Substitutions in an antibody Fv against a Chloroflexota ABM domain-containing protein

The target, an ABM domain-containing protein from Chloroflexota: MLHSQLIAPRRCSMFGSVFRMLVKPGAKQQVMRLMDDEMKLRTIPGFHAAYVFDTGGDELWGVAVFQNEKAYRDNASDPVQEEWYRKLRSLLQADPEWHDGSIQAWHPEDVIVKV

The starting Fv, numbered sequentially along each chain: VH: QVQLQESGPGLVAPSQSLSITCTVSGFSLAYYKVNWVRQPPGKGLEWLGMIYGNDTTRYNSALKSRLSISKDNSKSQVFLKMNSLHTDDTARYYCARSEKFPPKYWGQGTTVTVSS VL: DIVLTQSPASLSASVGETVTITCRASGNIDIFLAWYQQKQGKSPQLLVYYTDELADGVPSRFSGSGSGTQYSLKINSLQPDDFGSYYCQHVGSTYTFGGGTKLEIK

In silico complex, binder last:
Amino acid sequence: MLHSQLIAPRRCSMFGSVFRMLVKPGAKQQVMRLMDDEMKLRTIPGFHAAYVFDTGGDELWGVAVFQNEKAYRDNASDPVQEEWYRKLRSLLQADPEWHDGSIQAWHPEDVIVKV
Amino acid sequence: QVQLQESGPGLVAPSQSLSITCTVSGFSLAYYKVNWVRQPPGKGLEWLGMIYGNDTTRYNSALKSRLSISKDNSKSQVFLKMNSLHTDDTARYYCARSEKFPPKYWGQGTTVTVSS
Amino acid sequence: DIVLTQSPASLSASVGETVTITCRASGNIDIFLAWYQQKQGKSPQLLVYYTDELADGVPSRFSGSGSGTQYSLKINSLQPDDFGSYYCQHVGSTYTFGGGTKLEIK
């Protein structure tokens, strides 16, 4: 029986969203470029990671992770983010579905830098 | 419940300054932008400006030299100041919170008359 | 620097009629146009955002349309409660309102 105290406790005050986008027909690559350019060209305070999944059809899913809820909400209300969102929104059929929440667990723990 | 309420001086003399307070409840000023809009008697709506959660401001370019918008997040108050008043600044003044982009939640407005 | 021109400036119609109000932009405003209704002595109420999306609680007899520089608000089967003033607003690089359209009962 292995000793359980060797497992580091999970420390998570990180906050983010799982989101769904329904993209206008033919606009999926433009959306991908827009999201890639945002991540490469703009420093976002407290931003940790993002993943975007092509789930087929006109659909994309994503995960965005921030150090904490304050950083997430500060970015969501930032005028620079608002201008970027206007460009994104014009390529979508509707507003994204946002599912905000605190991050409760991740693996492997060695990969994620603590906040 | 999202609520906004304007409070102003009612009557102000020309060449003086106007100060109006918008008191909000049901949301945080740190994360939502608030607009100021006015309407002269019998006339249309005119957007004056807005303040973002991070205190960035935008103004109607025609009025920018006379306007100042600020806020106090801890008091849930947004402030409009307009200098160098003229009689044609007589209007009903509204504050409104945006939802996405358009102003959606409006106060009742407060009437300001600029007269000697 | 976007100017919105609404037409007509005023309009008389009977209950049950269908009316269309137009808003013309001086430059391309994409989807970023909103419509408001304002009844006498009341605050404006958002009807439509993103050109054609109804705000919560707005009856389906209201509809918005348009693209580029030409936009319309259509009211099917006019009701007594629909009379008042209507405004378009650009909600993009500017936040300019149109001049308004007064809709009166005939």
């Amino acid at each position: 029986m292995l000793h359980s105290q060797l497992i580091a406790p999970r420390r998570c005050s990180m906050f983010g969203s799982v989101f769904r986008m329904l993209v206008k027909p033919g606009a999926k690559q433009q959306v991908m470029r827009l999201m890639d350019d945002e991540m490469k060209l703009r420093t976002i305070p407290g931003f940790h990671a993002a993943y975007v999944f092509d789930t087929g059809g006109d659909e994309l899913w994503g995960v965005a992770v921030f150090q904490n809820e304050k950083a997430y909400r500060d970015n969501a209300s930032d005028p620079v983010q608002e201008e970027w969102y206007r460009k994104l929104r014009s390529l979508l059929q509707a507003d994204p579905e946002w599912h905000d929440g605190s991050i409760q667990a991740w693996h492997p723990e060695d990969v994620i830098v603590k906040v | 419940q999202v609520q906004l309420q304007e409070s102003g001086p009612g009557l102000v003399a020309p060449s003086q300054s106007l100060s109006i307070t918008c008191t909000v409840s049901g949301f945080s000023l740190a994360y939502y932008k608030v607009n100021w809009v006015r309407q002269p008697p019998g006339k249309g709506l005119e957007w004056l400006g807005m303040i973002y959660g991070n205190d960035t401001t935008r103004y109607n370019s025609a009025l920018k030299s006379r306007l100042s918008i600020s806020k106090d997040n801890s008091k849930s108050q947004v402030f409009l100041k307009m200098n160098s008043l003229h009689t044609d600044d007589t209007a009903r003044y509204y504050c409104a919170r945006s939802e996405k982009f358009p102003p959606k939640y409006w106060g009742q407005g407060t009437t300001v008359t600029v007269s000697s | 620097d976007i100017v919105l021109t609404q037409s007509p400036a005023s309009l008389s119609a009977s209950v049950g009629e269908t009316v269309t109000i137009t808003c013309r932009a001086s430059g391309n405003i994409d989807i970023f146009l909103a419509w408001y209704q304002q009844k006498q002595g009341k605050s404006p109420q958002l009807l439509v955002y993103y050109t054609d999306e109804l705000a919560d609680g707005v009856p389906s007899r209201f509809s918005g349309s348009g693209s580029g520089t030409q936009y319309s608000l259509k009211i099917n089967s006019l009701q007594p409660d629909d009379f008042g003033s209507y405004y378009c607003q650009h909600v993009g690089s500017t936040y300019t309102f149109g001049g308004g359209t007064k809709l009166e009962i005939k």

Nothing here was measured; every structure and every effect on binding is a prediction.

1. We began with light Y50R and Y95W. Light Tyr50 lay against target Arg89 and hydrogen-bonded to target Asp95, while light Tyr95 hydrogen-bonded to target Arg86. Introducing the pair sharply lowered predicted affinity. No reliable binding arrangement emerged. A positive charge beside Arg89 may have been unwelcome, though the bulkier tryptophan could also have interfered.

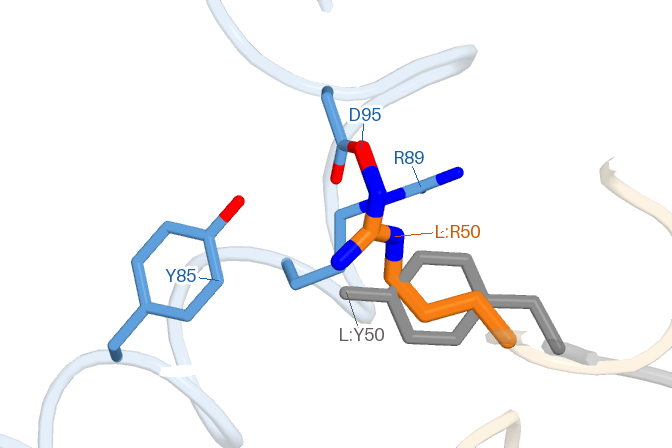
Light Y50R with target Tyr85, Arg89 and Asp95, the old side chain in gray, the new in orange and target residues in blue. These views use one predicted model apiece and draw its polar contacts as dashes; only those that persist from model to model count as bonds in the text.

2. Next came heavy Y31S and Y52V. Heavy Tyr31 rested on target Arg73; heavy Tyr52 covered Pro79 and Glu82 and hydrogen-bonded to the latter. Of the baseline (the best design so far) and this candidate, the better predicted binder was the baseline, by far. The candidate found no convincing placement, perhaps because two broad rings had given way to short side chains.

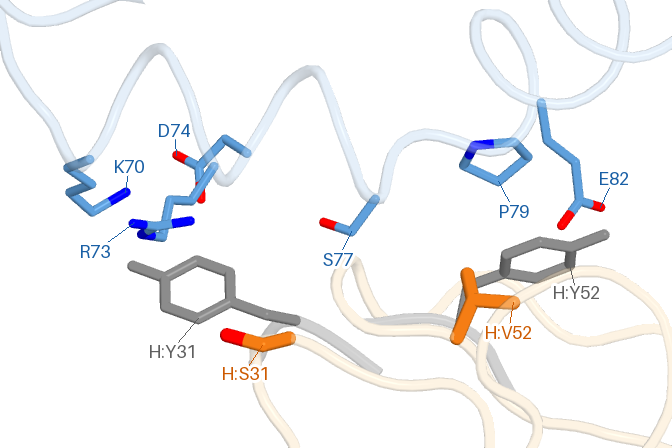
Heavy Y52V and Y31S, overlaid on the baseline pose, with target Arg73, Pro79 and Glu82.

3. We then had light D52S and V91S. Light Asp52 made no lasting contact, and light Val91 hydrogen-bonded through its backbone to target Arg86. In this candidate, the modelled hold on the target was stronger, and it became the baseline. Ser91 kept the bond, and Ser52 stayed clear. Elsewhere, heavy Lys100 bonded to the target's Ala76 backbone, light Tyr49 bonded to Asp95 and light Ile31 reached Ser90, while heavy Phe101 lost its packing. The gain may have been indirect.

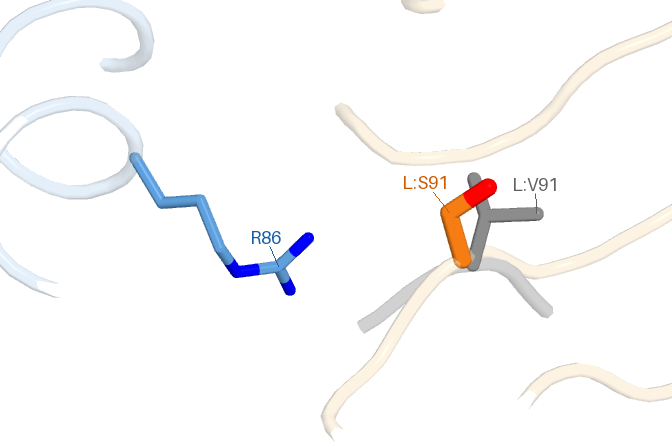
Light V91S with target Arg86.

4. Light I31Y and G92L replaced an isoleucine lying against target Arg89 and Ser90 and a glycine that grazed Arg86. This candidate was a much weaker predicted binder than the baseline. Leu92 made a backbone hydrogen bond to Arg86, but Tyr31 merely brushed target Lys24, and light Tyr50 slipped off Asp95. The larger ring probably fitted poorly where isoleucine had met the target helix.

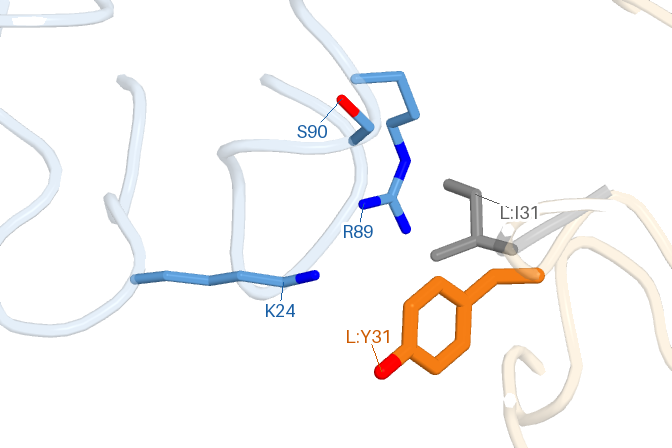
Light I31Y with target Lys24, Arg89 and Ser90.

5. Light F32M and Y50I exchanged two rings, Phe32 on target Arg86 and Tyr50 on Arg89 and Asp95. The computed interface was far poorer than the baseline's. Met32 spread across Arg86, Arg89 and Ser90, but Ile50 retained only Arg89, which light Ile31 no longer touched. Flat aromatic faces pair well with arginine, and the aliphatic replacements may have been poor stand-ins.

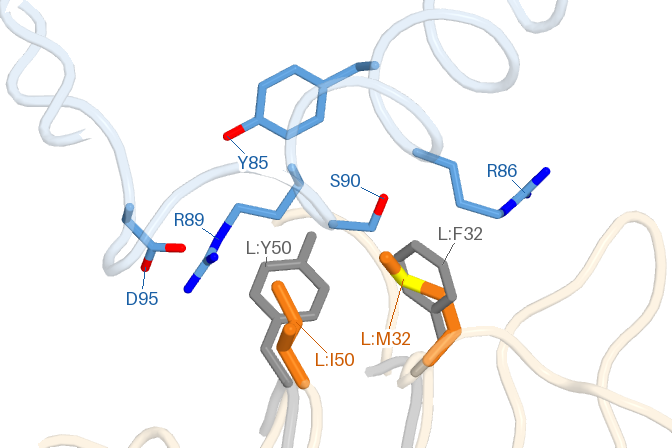
Light F32M and Y50I with target Arg86, Arg89, Ser90 and Asp95.

6. Light I31L and Y50H altered two residues that shared target Arg89, with Ile31 also touching Ser90 and Tyr50 touching Asp95. Introducing them lowered predicted affinity. His50 lay against Arg89 and hydrogen-bonded to it but missed Asp95, while Leu31 only skimmed Lys24. Leucine is the same size as isoleucine, so branching may have mattered, as may histidine's shorter reach.

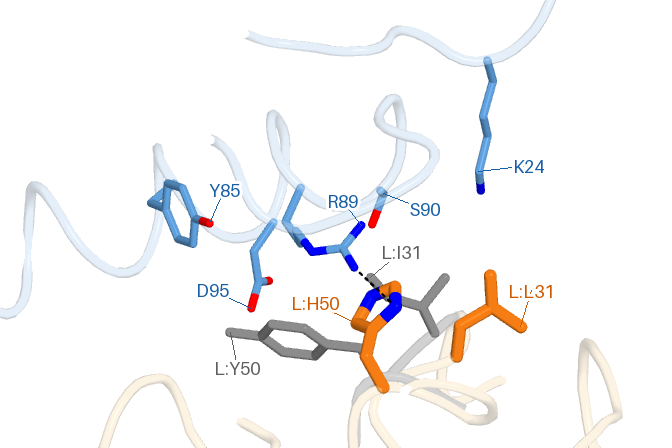
Light Y50H and I31L with target Lys24, Arg89, Ser90 and Asp95.

7. Now consider light E53D and S91T. Light Glu53 formed a salt bridge with target Arg89 while sitting near the like-charged Asp95, and light Ser91 made the backbone bond to Arg86. Between baseline and candidate, the predictions preferred the baseline. Asp53 preserved both charge interactions. Thr91 lost the bond and light Tyr50 left Asp95, losses that light Tyr95's bond to Arg86 apparently did not offset.

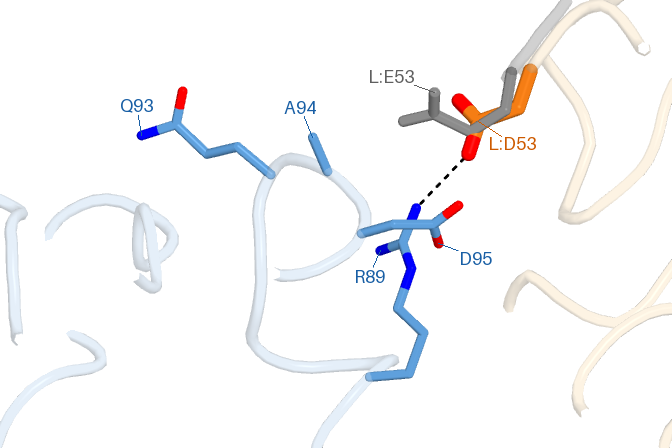
Light E53D with target Arg89 and Asp95.

8. Heavy Y52L and light I31L put leucine in place of the tyrosine on target Pro79 and Glu82 and the isoleucine on Arg89 and Ser90. The predicted hold was much weaker, with no dependable bound structure. Light I31L had been compatible with docking in candidate 6, which cast suspicion on heavy Leu52, a residue with neither a ring nor a donor for Glu82.

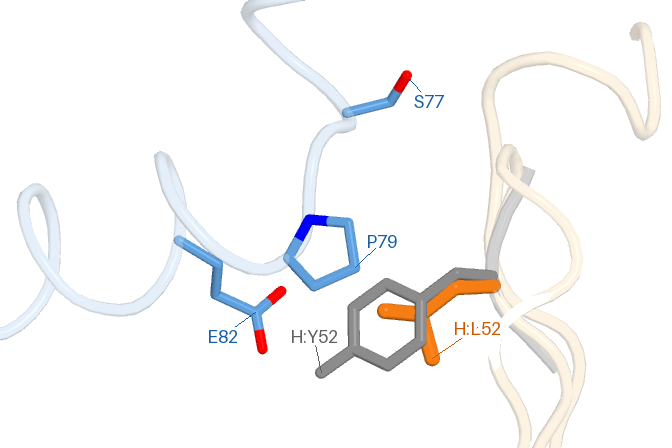
Heavy Y52L, overlaid on the baseline pose, with target Ser77, Pro79 and Glu82.

9. Heavy Y52W changed that same tyrosine on target Pro79 and Glu82, while light S91V restored the original residue at the backbone bond to Arg86. This candidate was about level with the baseline in predicted binding and was not carried forward. Trp52 reproduced the packing and the hydrogen bond, and Val91 kept its own bond. Tryptophan, like tyrosine, offers a ring and a donor, which plausibly sufficed.

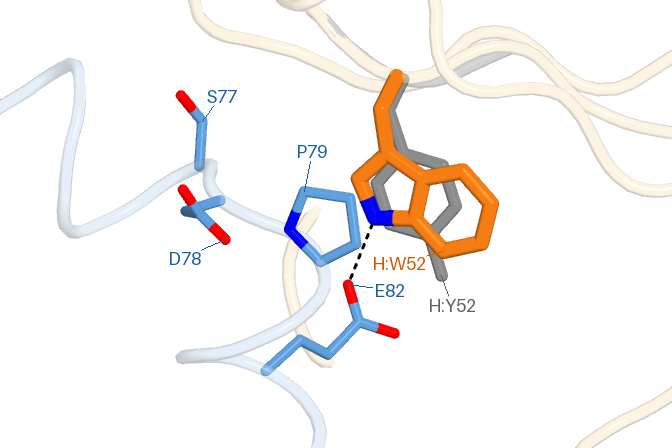
Heavy Y52W with target Ser77, Pro79 and Glu82.

10. Heavy K100S and light I31S shortened two side chains. The CDR-H3 lysine had bonded to the target's Ala76 backbone and leaned on Tyr85, and the isoleucine had touched Arg89 and Ser90. The modelled interface was far worse than the baseline's, and the Fv could not be placed reliably. Serine presumably lacked the reach for one or both jobs.

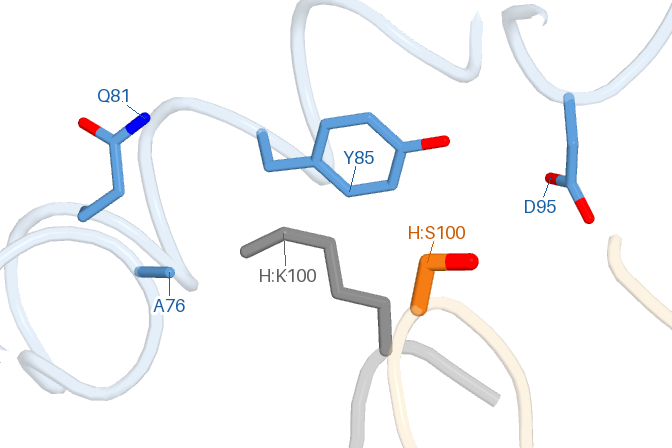
Heavy K100S with target Ala76, Tyr85 and Asp95.

11. We moved to heavy Y52P and light S91A, at the tyrosine on target Pro79 and Glu82 and the serine bonded to Arg86. Introducing these greatly reduced predicted affinity. No trustworthy complex formed. Alanine could in principle keep a backbone bond, so the likelier cause was proline, which removed the ring and hydroxyl and may have distorted CDR-H2.

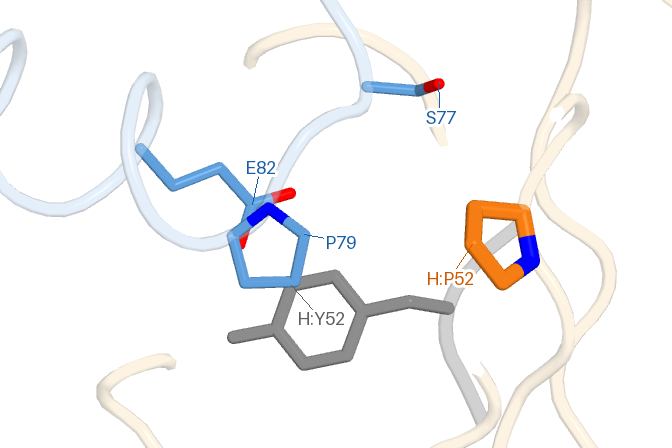
Heavy Y52P with target Ser77, Pro79 and Glu82.

12. Heavy P102S and light S93K changed two CDR3 residues, neither in regular contact with the target. Of the two designs, the better predicted binder was the candidate, which became the baseline. Lys93 settled against target Glu83, while Ser102 remained out of contact. Heavy Lys100 traded Ala76 and Tyr85 for a salt bridge with Asp95, heavy Tyr31 reached Asp74, heavy Phe101 regained Glu82, and light Ile31 left Ser90. Lysine near an acid may have helped, as may a more flexible CDR-H3; the two were not separated.

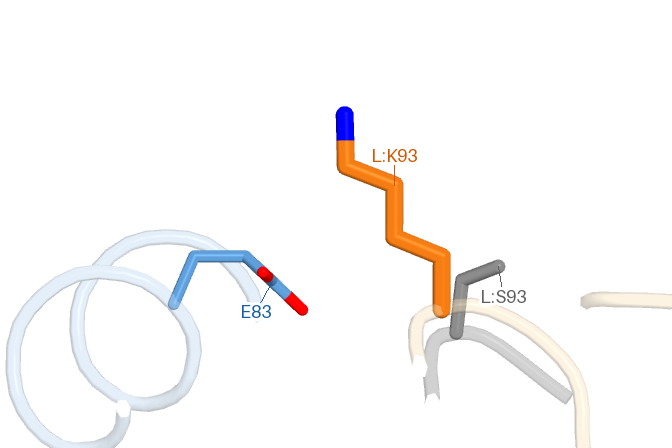
Light S93K with target Glu83.

13. Light S91G and G92Y replaced neighbors that by then both made backbone hydrogen bonds to target Arg86. The predicted hold was essentially unchanged, and the baseline stayed. Both bonds disappeared, but Tyr92 lay across Glu83 and Arg86, light His90 bonded to Arg86, and light Lys93 formed a salt bridge with Glu83. Gains and losses seemed to cancel.

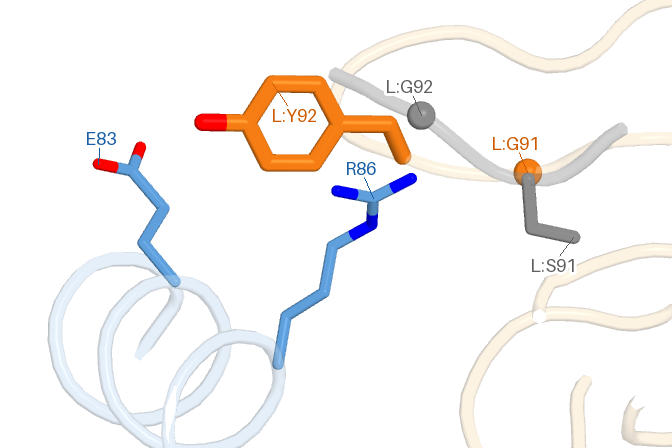
Light G92Y and S91G with target Glu83 and Arg86.

14. Heavy Y31W and light I31V enlarged the ring on target Arg73 and Asp74 and trimmed the isoleucine on Arg89. This candidate was a weaker predicted binder than the baseline. Trp31 met Lys70 and Arg73 and hydrogen-bonded to Asp74, and light Asp30 bonded to Ser90, but Val31 scarcely reached Arg89. That lost packing may have outweighed the gains, though tryptophan could not be cleared.

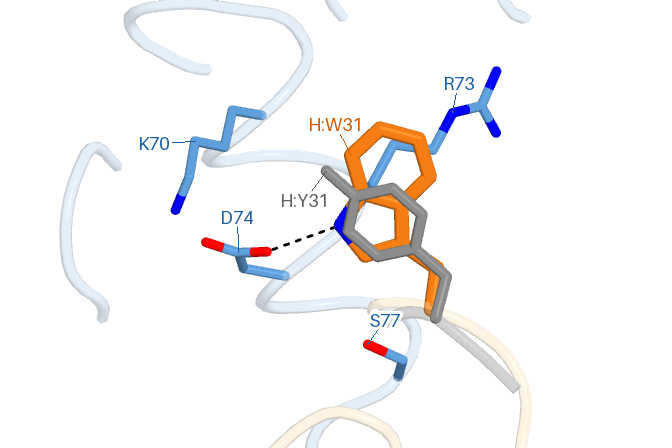
Heavy Y31W with target Lys70, Arg73 and Asp74.

15. Heavy Y52R and light Y50L replaced the tyrosines that hydrogen-bonded to target Glu82 and Asp95 and covered Pro79 and Arg89, respectively. The computed interface fell far below the baseline's. Arg52 formed a salt bridge with Glu82 but left Pro79, as did heavy Thr56, and Leu50 kept only Arg89. Even with light Tyr49 bonding to Asp95 and light Glu53 pairing with Arg89, polar contacts apparently could not replace the rings.

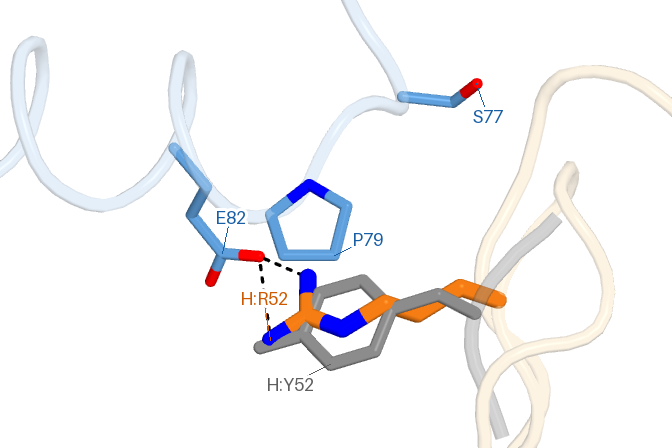
Heavy Y52R with target Ser77, Pro79 and Glu82.

16. Heavy Y31I and light D30Y changed the tyrosine on target Arg73 and Asp74 and an aspartate that brushed Ser90. Introducing them cut predicted affinity steeply. Heavy Ile31 only grazed Ser77, and light Tyr30 found no stable partner. Isoleucine probably could not span the distance to the helix surface that the ring had covered.

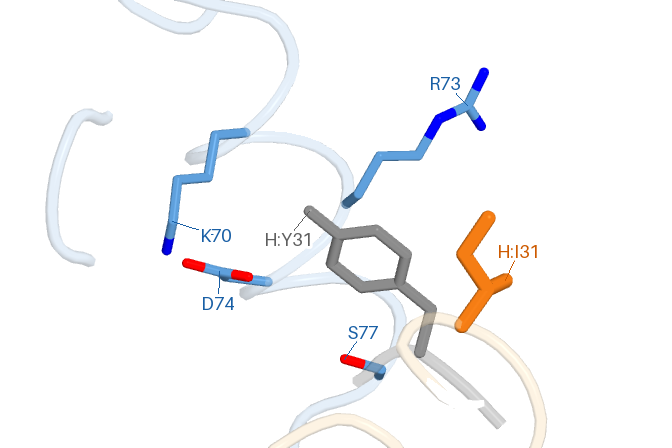
Heavy Y31I with target Arg73, Asp74 and Ser77.

17. Heavy A30G and Y52R altered an alanine just touching target Ser77 and the tyrosine on Pro79 and Glu82. Of baseline and candidate, the baseline was much the better predicted binder. Gly30 still grazed Ser77, and Arg52 both touched Pro79 and paired with Glu82. However, heavy Asn54 shifted from Pro79 to Ser77, and heavy Tyr31 exchanged Asp74 for Glu69. Arginine seemed unable to seat these loops as a ring did, although glycine may have contributed.

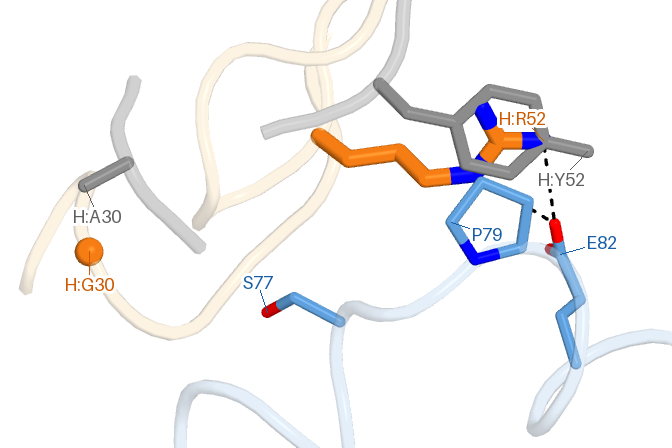
Heavy Y52R and A30G with target Ser77, Pro79 and Glu82.

The best design was candidate 12, carrying heavy P102S and light D52S, V91S and S93K. Its predicted binding was far better than the starting Fv's, with moderate confidence in the interface.

Its sequence: VH: QVQLQESGPGLVAPSQSLSITCTVSGFSLAYYKVNWVRQPPGKGLEWLGMIYGNDTTRYNSALKSRLSISKDNSKSQVFLKMNSLHTDDTARYYCARSEKFSPKYWGQGTTVTVSS VL: DIVLTQSPASLSASVGETVTITCRASGNIDIFLAWYQQKQGKSPQLLVYYTSELADGVPSRFSGSGSGTQYSLKINSLQPDDFGSYYCQHSGKTYTFGGGTKLEIK

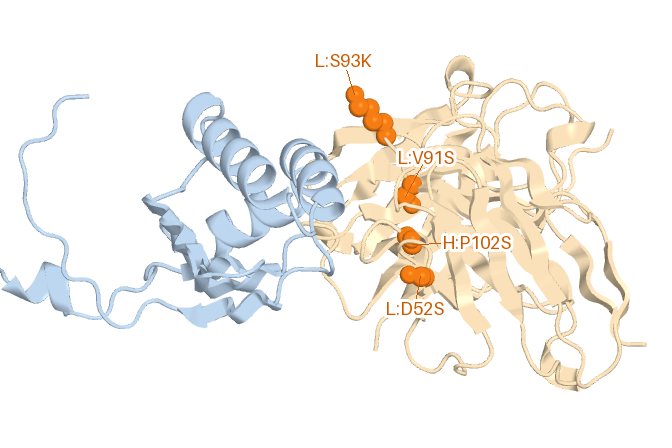
The final complex, with the target pale blue, the binder pale orange and side chains that differ from the start as orange spheres.

So what did this target want? Since substitutions always came in pairs, the preferences are inferences. The predictions favored aromatic cover for its charged helical surface: heavy Tyr31 on Arg73 and Asp74, heavy Phe101 on Glu82, Tyr85 and Arg86, and light Phe32 on Arg86 and Arg89. They favored a ring with a hydrogen-bond donor at heavy 52, tyrosine or perhaps tryptophan, over Pro79 and Glu82, and tyrosine at light 50, spanning Arg89 and the loop residue Asp95.

Around those rings, the favored design had isoleucine at light 31 against Arg89, backbone bonds from light Ser91 and Gly92 to Arg86, and lysines facing target acids: heavy Lys33 at Glu82, heavy Lys100 at Asp95 and light Lys93 at Glu83. The predictions argued against replacing light Ile31 or trading the interface rings for small, aliphatic or charged side chains, even where a salt bridge resulted.